# Minibinder mutations against a spore coat protein U domain

The target is a spore coat protein U domain-containing protein from Sphingomonadales.

Target sequence: MNRLNKLVLISSAVVGSTFFGSAAMAQAAPNGVLNGVVVATKGITVTCDLKLTLDAANNKGSIEMNPGDTNCAALHFNNMPYTTTYSAGVLTFKNVDVTTITIGDCYGDISGTWDGSTLTISGAVLPPHTGGPACTVDGFAA

Starting binder sequence: QSFFEEMTEELERFDLTSADRKIFRRLRKNERDLAEKLAAAAAAASSASSSSSSAVSALARNLRKQMALVKRIFRKFYENIRAQRKKAQQ

Computed backbone of the complex, before any changes:
């Protein structure tokens, strides 16, 4: 019941669990700069170039639109960087505060799924802060 | 030729702003990257043992969901560009 017996038990459990567990949940949190596209809707719909800057070590993330895109100037993300959480392949930006120039703002969490290469945001909904329709968000970044 | 290819060819002929052309290039790149990953997943499924077959199938299913999203975003982008061009013709 010494070191060899311990290593065999750890190796067997780790190999079995790690092999199938790694396939299901092995992806480390996304980190660094991801670039992509986002479609956001609150009354009007805009399609924007998306830049995410993720600091997985400190659980922080920033969301930026491409500067100089006039259609995307209607969307502004306040109080960045946001706290992020990552669990089971899902990255969540906490307490996102989005201001639109024309129809108000939305406040809430945005979640996406990370597959190791691409963060996908599908059908995210932020409730209105002051009124009007909810903000909806579809996008990807890699 | 598919609707997606027709949409892509039409967008290439438009005089897009530099911002819109950047979005178009990102959509095309992501679609091509997903198509490549789906082809690789299909090849892996053909050679997979029974024990690894469900993991490959789950991967392909997730990639198909991502492709559907990219195509939906692409269609919304295309529709907005066509609407902008229609207004510019008035």
């Amino acid at each position: 019941m010494n070191r060899l017996n311990k290593l065999v038990l750890i190796s067997s459990a780790v190999v079995g669990s790690t092999f199938f567990g790694s396939a299901a949940m092995a992806q480390a949190a996304p980190n660094g700069v991801l670039n992509g596209v986002v479609v956001a809707t609150k009354g009007i719909t805009v399609t924007c170039d998306l830049k995410l800057t993720l600091d997985a070590a400190n659980n922080k993330g920033s969301i930026e639109m491409n500067p100089g895109d006039t259609n995307c100037a209607a969307l502004h993300f306040n109080n960045m960087p946001y706290t992020t959480t990552y669990s089971a392949g899902v990255l969540t930006f906490k307490n996102v505060d989005v201001t639109t120039i024309t129809i108000g703002d939305c406040y809430g969490d945005i979640s996406g799924t990370w597959d190791g290469s691409t963060l996908t945001i599908s059908g995210a909904v932020l409730p209105p802060h002051t009124g009007g329709p909810a903000c909806t968000v579809d996008g990807f970044a890699a | 030729q598919s609707f997606f290819e027709e949409m892509t060819e039409e967008l290439e002929r438009f005089d897009l702003t530099s911002a819109d052309r950047k979005i178009f290039r990102r959509l095309r790149k992501n679609e091509r990257d997903l198509a490549e990953k789906l082809a690789a997943a299909a090849a892996a499924a053909s050679s997979a043992s029974s024990s690894s077959s469900s993991a490959v199938s789950a991967l392909a299913r997730n990639l198909r969901k991502q492709m559907a999203l990219v195509k939906r975003i692409f269609r919304k982008f295309y529709e907005n560009i066509r609407a902008q061009r229609k207004k510019a013709q008035q």

All structures and outcomes here are computed predictions, not laboratory measurements.

## Leu27 to Ser and Lys76 to Tyr

In the starting binder, our first baseline, Leu27 rests against target Val37 and Phe140, while Lys76 forms a salt bridge with target Asp138. The variant is predicted to bind much more weakly. It has no reliable docked position, so new contacts cannot be read. Serine probably leaves a hydrophobic patch uncovered, though tyrosine may also contribute.

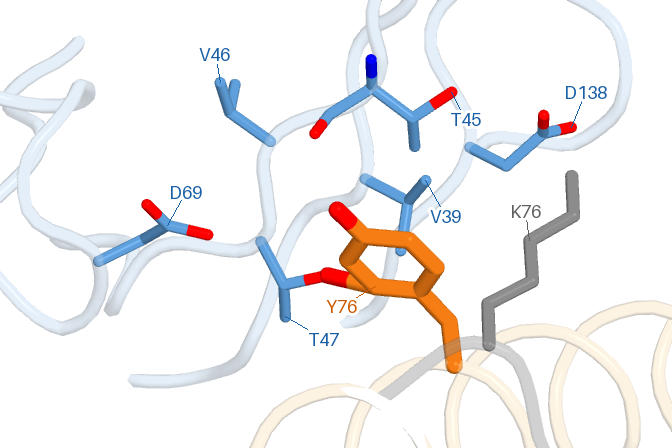
Lys76 to Tyr near target Val39, Thr47 and Asp138, with the old side chain gray, the new one orange and target residues blue. Only one of the repeated predictions is pictured each time, with dashes for its possible hydrogen bonds; the text goes by what most predictions agree on, which may be fewer bonds.

## Ala19 to Glu and Leu27 to Phe

Ala19 grazes target Asp69, and Leu27 covers target Val37 and Phe140. Together these mutations are computed to be strongly unfavorable. Glu19 lies against target Gly68, and Phe27 keeps leucine's partners. The ring may be too bulky, or glutamate may be unwelcome near an acidic loop.

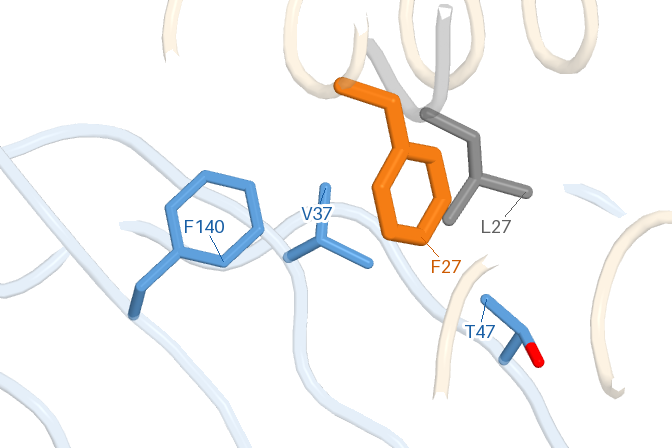
Leu27 to Phe beside target Val37, Thr47 and Phe140.

## Leu27 to Ile and Lys76 to Ser

Leu27 again starts on target Val37 and Phe140, and Lys76 pairs with target Asp138. This variant is predicted to bind more tightly and becomes the baseline. Ile27 keeps both hydrophobic partners, Ser76 meets target Val39, and binder Ile73 gains target Val37. Better nonpolar packing may outweigh the lost salt bridge, but neither mutation can be credited alone.

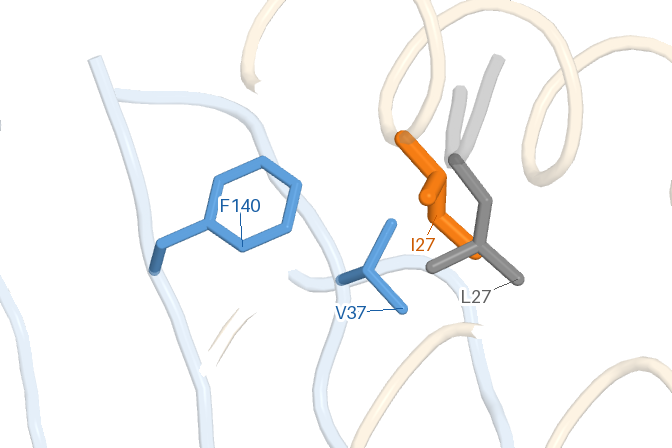
Leu27 to Ile with target Val37 and Phe140.

## Asn30 to Ile and Ser76 to Gly

Asn30 lies against target Phe140, and Ser76 against target Val39. The pair is expected to hurt considerably. Ile30 still meets Phe140, but Gly76 only brushes target Thr47, and binder Ile27 loses Phe140. Glycine may loosen the third helix, or the added isoleucine may disturb its neighbor's packing.

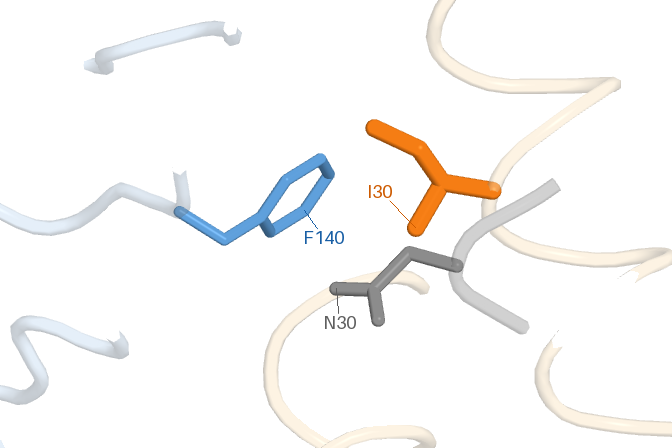
Asn30 to Ile next to target Phe140.

## Ala19 to Thr and Lys22 to Glu

In this baseline, Ala19 touches target Gly68 and Lys22 just reaches target Asp49. Weaker binding is predicted. Thr19 hydrogen-bonds to target Asn66, while Glu22 finds no lasting partner. Placing a negative charge near Asp49 plausibly costs more than the new bond provides.

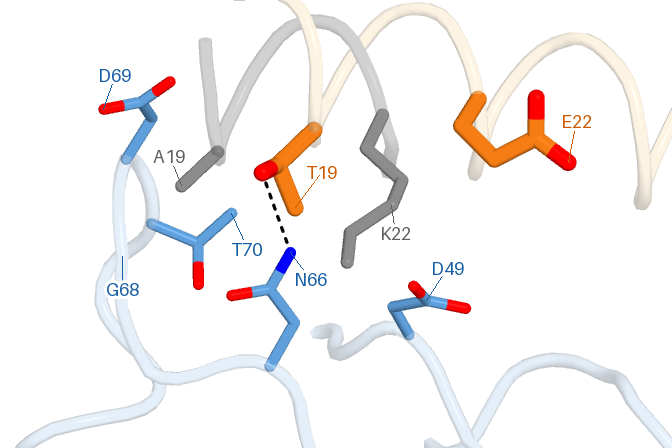
Ala19 to Thr and Lys22 to Glu with target Asp49, Asn66, Gly68 and Asp69.

## Ile23 to Ala and Arg26 to Lys

Ile23 contacts target Val37, Thr47, Cys48 and Asp49. Arg26 lies along target Asn35, Gly36 and Val37 and forms a salt bridge with Asp49. The variant is predicted to bind far more weakly. Ala23 hardly reaches Val37, probably leaving a gap. Lys26 keeps the salt bridge and bonds to the Gly36 backbone but loses Asn35, so either mutation could be costly.

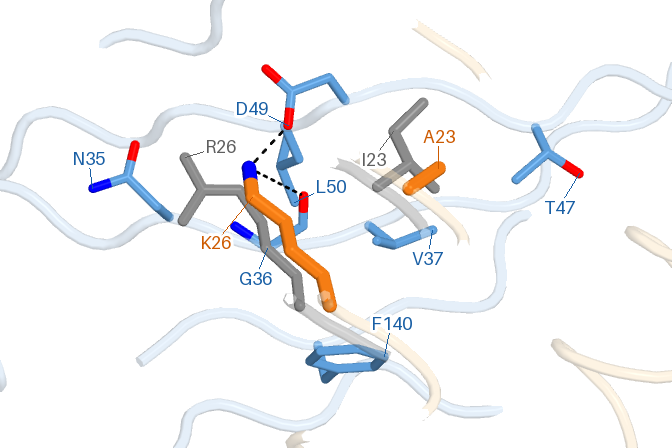
Arg26 to Lys and Ile23 to Ala among target Asn35, Gly36, Val37, Thr47 and Asp49.

## Arg26 to Ile and Gln66 to Ser

Arg26 spans target Asn35 to Val37 and pairs with target Asp49, while Gln66 hydrogen-bonds to target Asp115. These changes are predicted to be very harmful. The binder shifts, with Ile26 touching Gly36 and Val37 and Ser66 bonding to target Thr120 instead. Losing links to both aspartates may leave it poorly anchored.

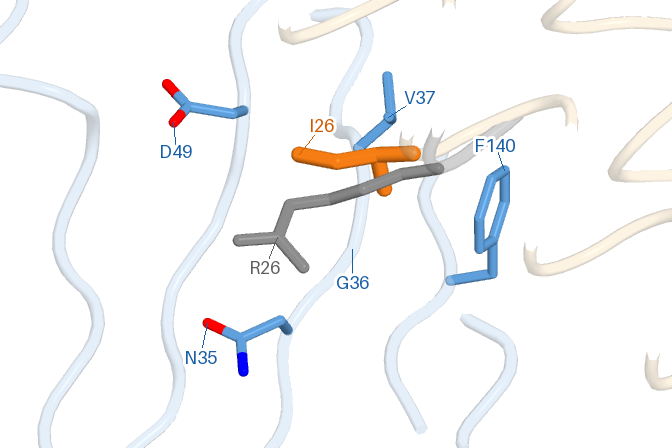
Arg26 to Ile near target Asn35, Gly36, Val37 and Asp49.

## Lys22 to Ala and Phe77 to Asn

Lys22 makes glancing contact with target Asp49, and Phe77 leans on target Thr47. The result is computed to be highly unfavorable, and no dependable binding arrangement emerges. Exchanging a broad ring for a small polar group may remove support for the interface, although the lost lysine charge could matter too.

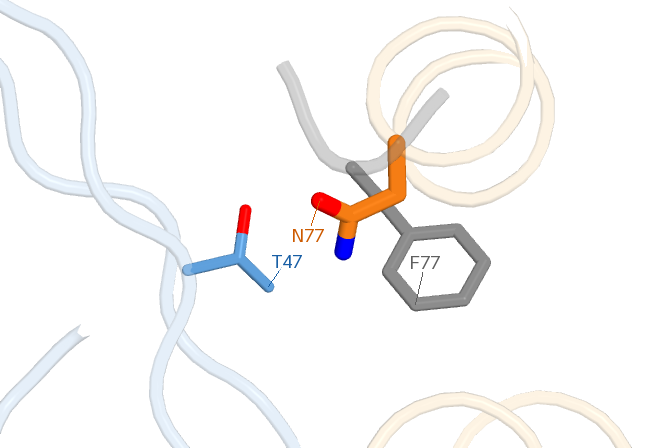
Phe77 to Asn beside target Thr47.

## Arg26 to Ser and Leu69 to Met

Arg26 covers target Asn35 to Val37 and bridges to target Asp49. Binder Leu69 sits against target Thr120, Ser122 and Asp138. Predicted binding is much weaker, and the binder's placement is too uncertain to read contacts. Serine lacks arginine's reach and charge, a likely cost, while methionine's share is unknown.

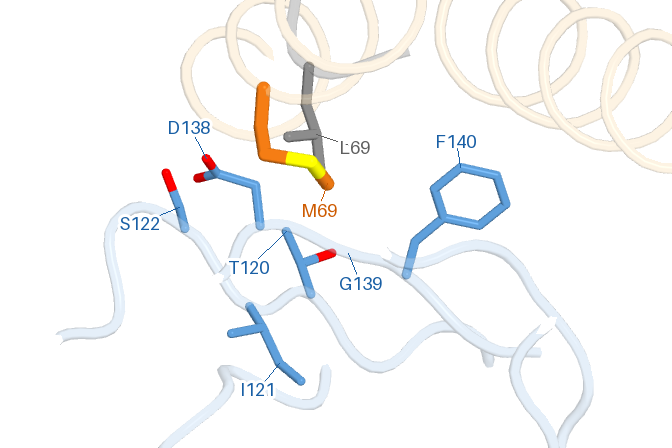
Leu69 to Met near target Thr120, Ser122, Asp138 and Phe140.

## Asn30 to Tyr and Ser76 to Leu

Asn30 touches target Phe140, and Ser76 touches target Val39. The pair is predicted to be harmless but no improvement, so the baseline stays. Both contacts persist, and Tyr30 also reaches target Thr118, while binder Ile23 and Ile73 lose some packing. These positions seem to have room for larger side chains, though opposing effects could be canceling.

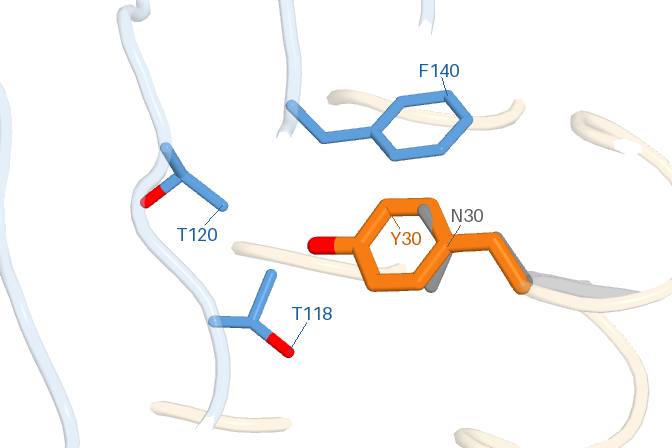
Asn30 to Tyr with target Thr118, Thr120 and Phe140.

## Leu69 to Lys and Phe77 to Leu

Leu69 fits against target Thr120, Ser122 and Asp138, and Phe77 against target Thr47. This combination is expected to hurt badly. Lys69 gains a salt bridge with Asp138, and Leu77 retains Thr47. However, the binder moves, breaking hydrogen bonds from its Gln66 to target Asp115 and its Arg72 to target Ser122. The new charge pair apparently cannot repay that disruption.

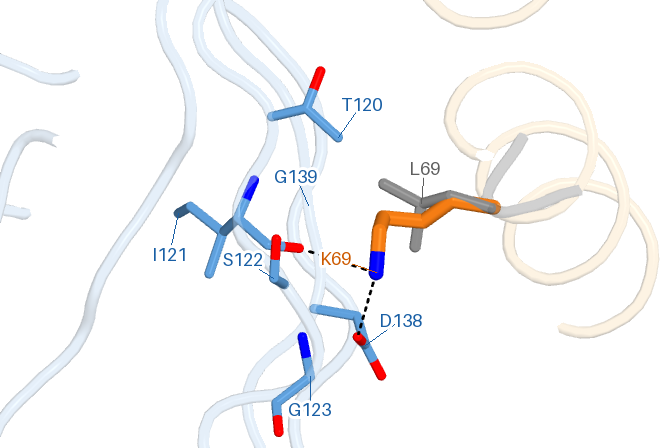
Leu69 to Lys among target Thr120, Ile121, Ser122 and Asp138.

## Asn30 to Val and Asn80 to Gln

Asn30 rests on target Phe140, and Asn80 hydrogen-bonds to target Asp69. Tighter binding is predicted, and both mutations enter the baseline. Val30 offers Phe140 a compact nonpolar surface, while the longer Gln80 lies against target Thr47 and bonds to its backbone. Either could explain the gain, which comes despite binder Asp20 approaching the like-charged target Asp69.

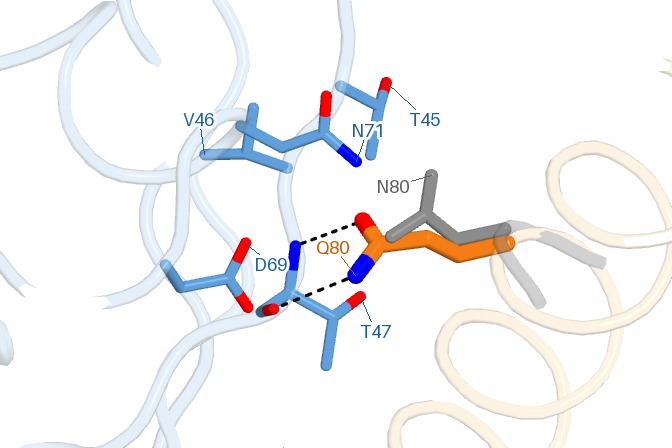
Asn80 to Gln near target Thr47, Asp69 and Asn71.

## Arg26 to Lys and Lys37 to Gln

Arg26 now touches target Phe140 as well as Asn35, Gly36, Val37 and Asp49. Lys37 only skims target Asp115 and Ser117. The variant is computed to be strongly unfavorable. Lys26 preserves the salt bridge but loses Asn35 and Phe140, and Gln37 has no stable contact. Arginine's broad, flat tip probably matters beyond its charge, although Lys37 may contribute too.

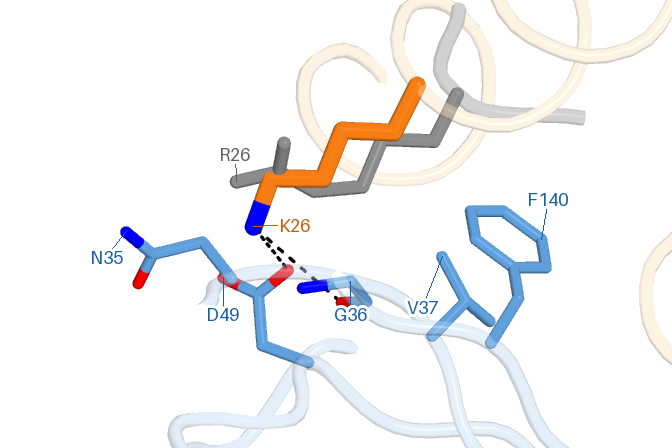
Arg26 to Lys with target Asn35, Gly36, Val37, Asp49 and Phe140.

## Leu69 to Lys and Gln84 to Tyr

Leu69 contacts target Thr120, Ser122 and Asp138, whereas Gln84 scarcely meets target Asn71. Binding is predicted to weaken sharply. Tyr84 remains peripheral. Lys69 bonds to the backbone of target Ile121 and pairs with Asp138, but binder Arg72 loses both Ser122 and Asp138. Both Lys69 variants disturb Arg72, suggesting that lysine competes with an existing partner for this patch.

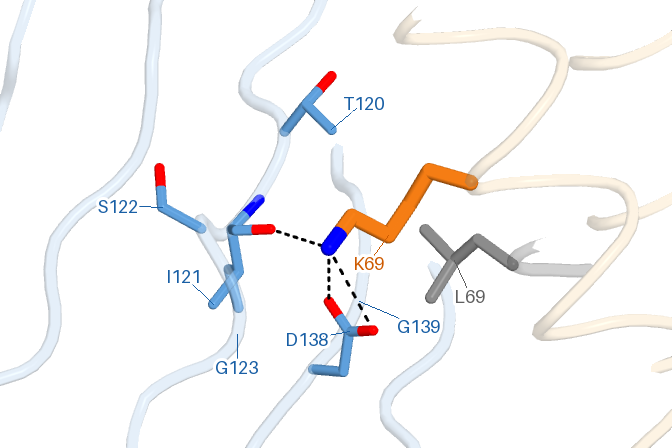
Leu69 to Lys beside target Thr120, Ile121, Ser122 and Asp138.

## Arg26 to Ala and Lys37 to Asn

Arg26 engages target Asn35 to Val37, Asp49 and Phe140, while Lys37 lightly touches target Asp115 and Ser117. The mutations are predicted to be very harmful. Ala26 retains only faint contact with Val37 and Phe140, and Asn37 makes no consistent contact. Losing arginine's packing and salt bridge together is the likeliest cause.

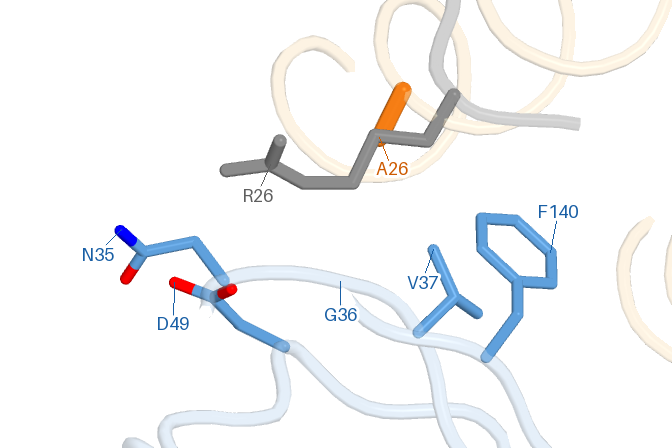
Arg26 to Ala near target Val37, Asp49 and Phe140.

## Met7 to Arg and Arg75 to Lys

Neither Met7, in the first helix, nor Arg75, in the third, has a lasting target contact. Predicted binding is essentially unchanged, and the baseline stays. The replacements also make no lasting contact, which probably explains the indifference.

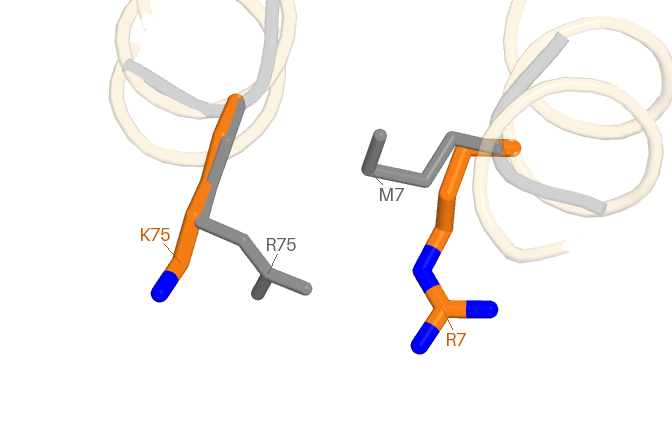
Met7 to Arg and Arg75 to Lys, with no target residue close enough to draw.

## The resulting design

The best design carries Leu27 to Ile, Asn30 to Val, Lys76 to Ser and Asn80 to Gln. It is predicted to bind much more tightly than the starting binder, with a confidently modelled interface.

Final binder sequence: QSFFEEMTEELERFDLTSADRKIFRRIRKVERDLAEKLAAAAAAASSASSSSSSAVSALARNLRKQMALVKRIFRSFYEQIRAQRKKAQQ

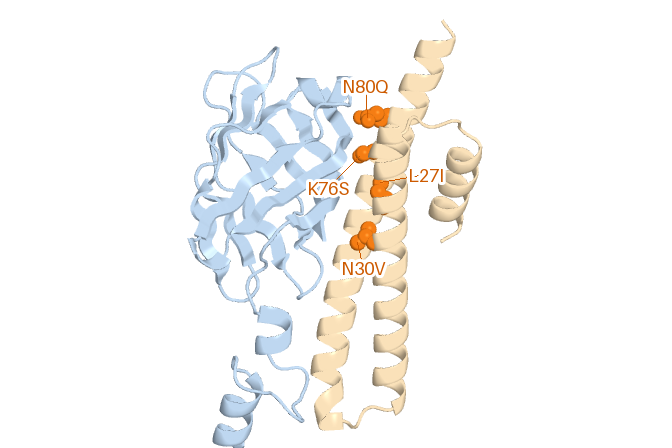
The final complex, with the target pale blue, the binder pale orange and side chains that differ from the start as orange spheres.

## What this target wants from a binder

The predictions favor aliphatic side chains on the binder's second and third helices, covering the target's strands around Val37, Val39 and Phe140. Binder Ile23, Ile27, Val30 and Ile73 supply this surface, flanked by Leu69 on target Thr120 and Ser122 and by Phe77 on target Thr47.

Around that core, the models favor positive charges facing acids: binder Lys22 and Arg26 at target Asp49, and binder Arg72 at target Asp138. Arg26 has the most consistent support, since every variant replacing it is computed to be much worse. Glutamines at binder positions 66 and 80 provide hydrogen bonds to target Asp115 and the Thr47 backbone. Binder position 76 can do without a salt bridge, and serine appears sufficient there.

On the binder, the predictions argue against shrinking Ile23 or Phe77, serine or phenylalanine at 27, glycine at 76, glutamate at 22 and lysine at 69. Because every mutation is tested with a partner, each of these position-specific preferences remains an inference.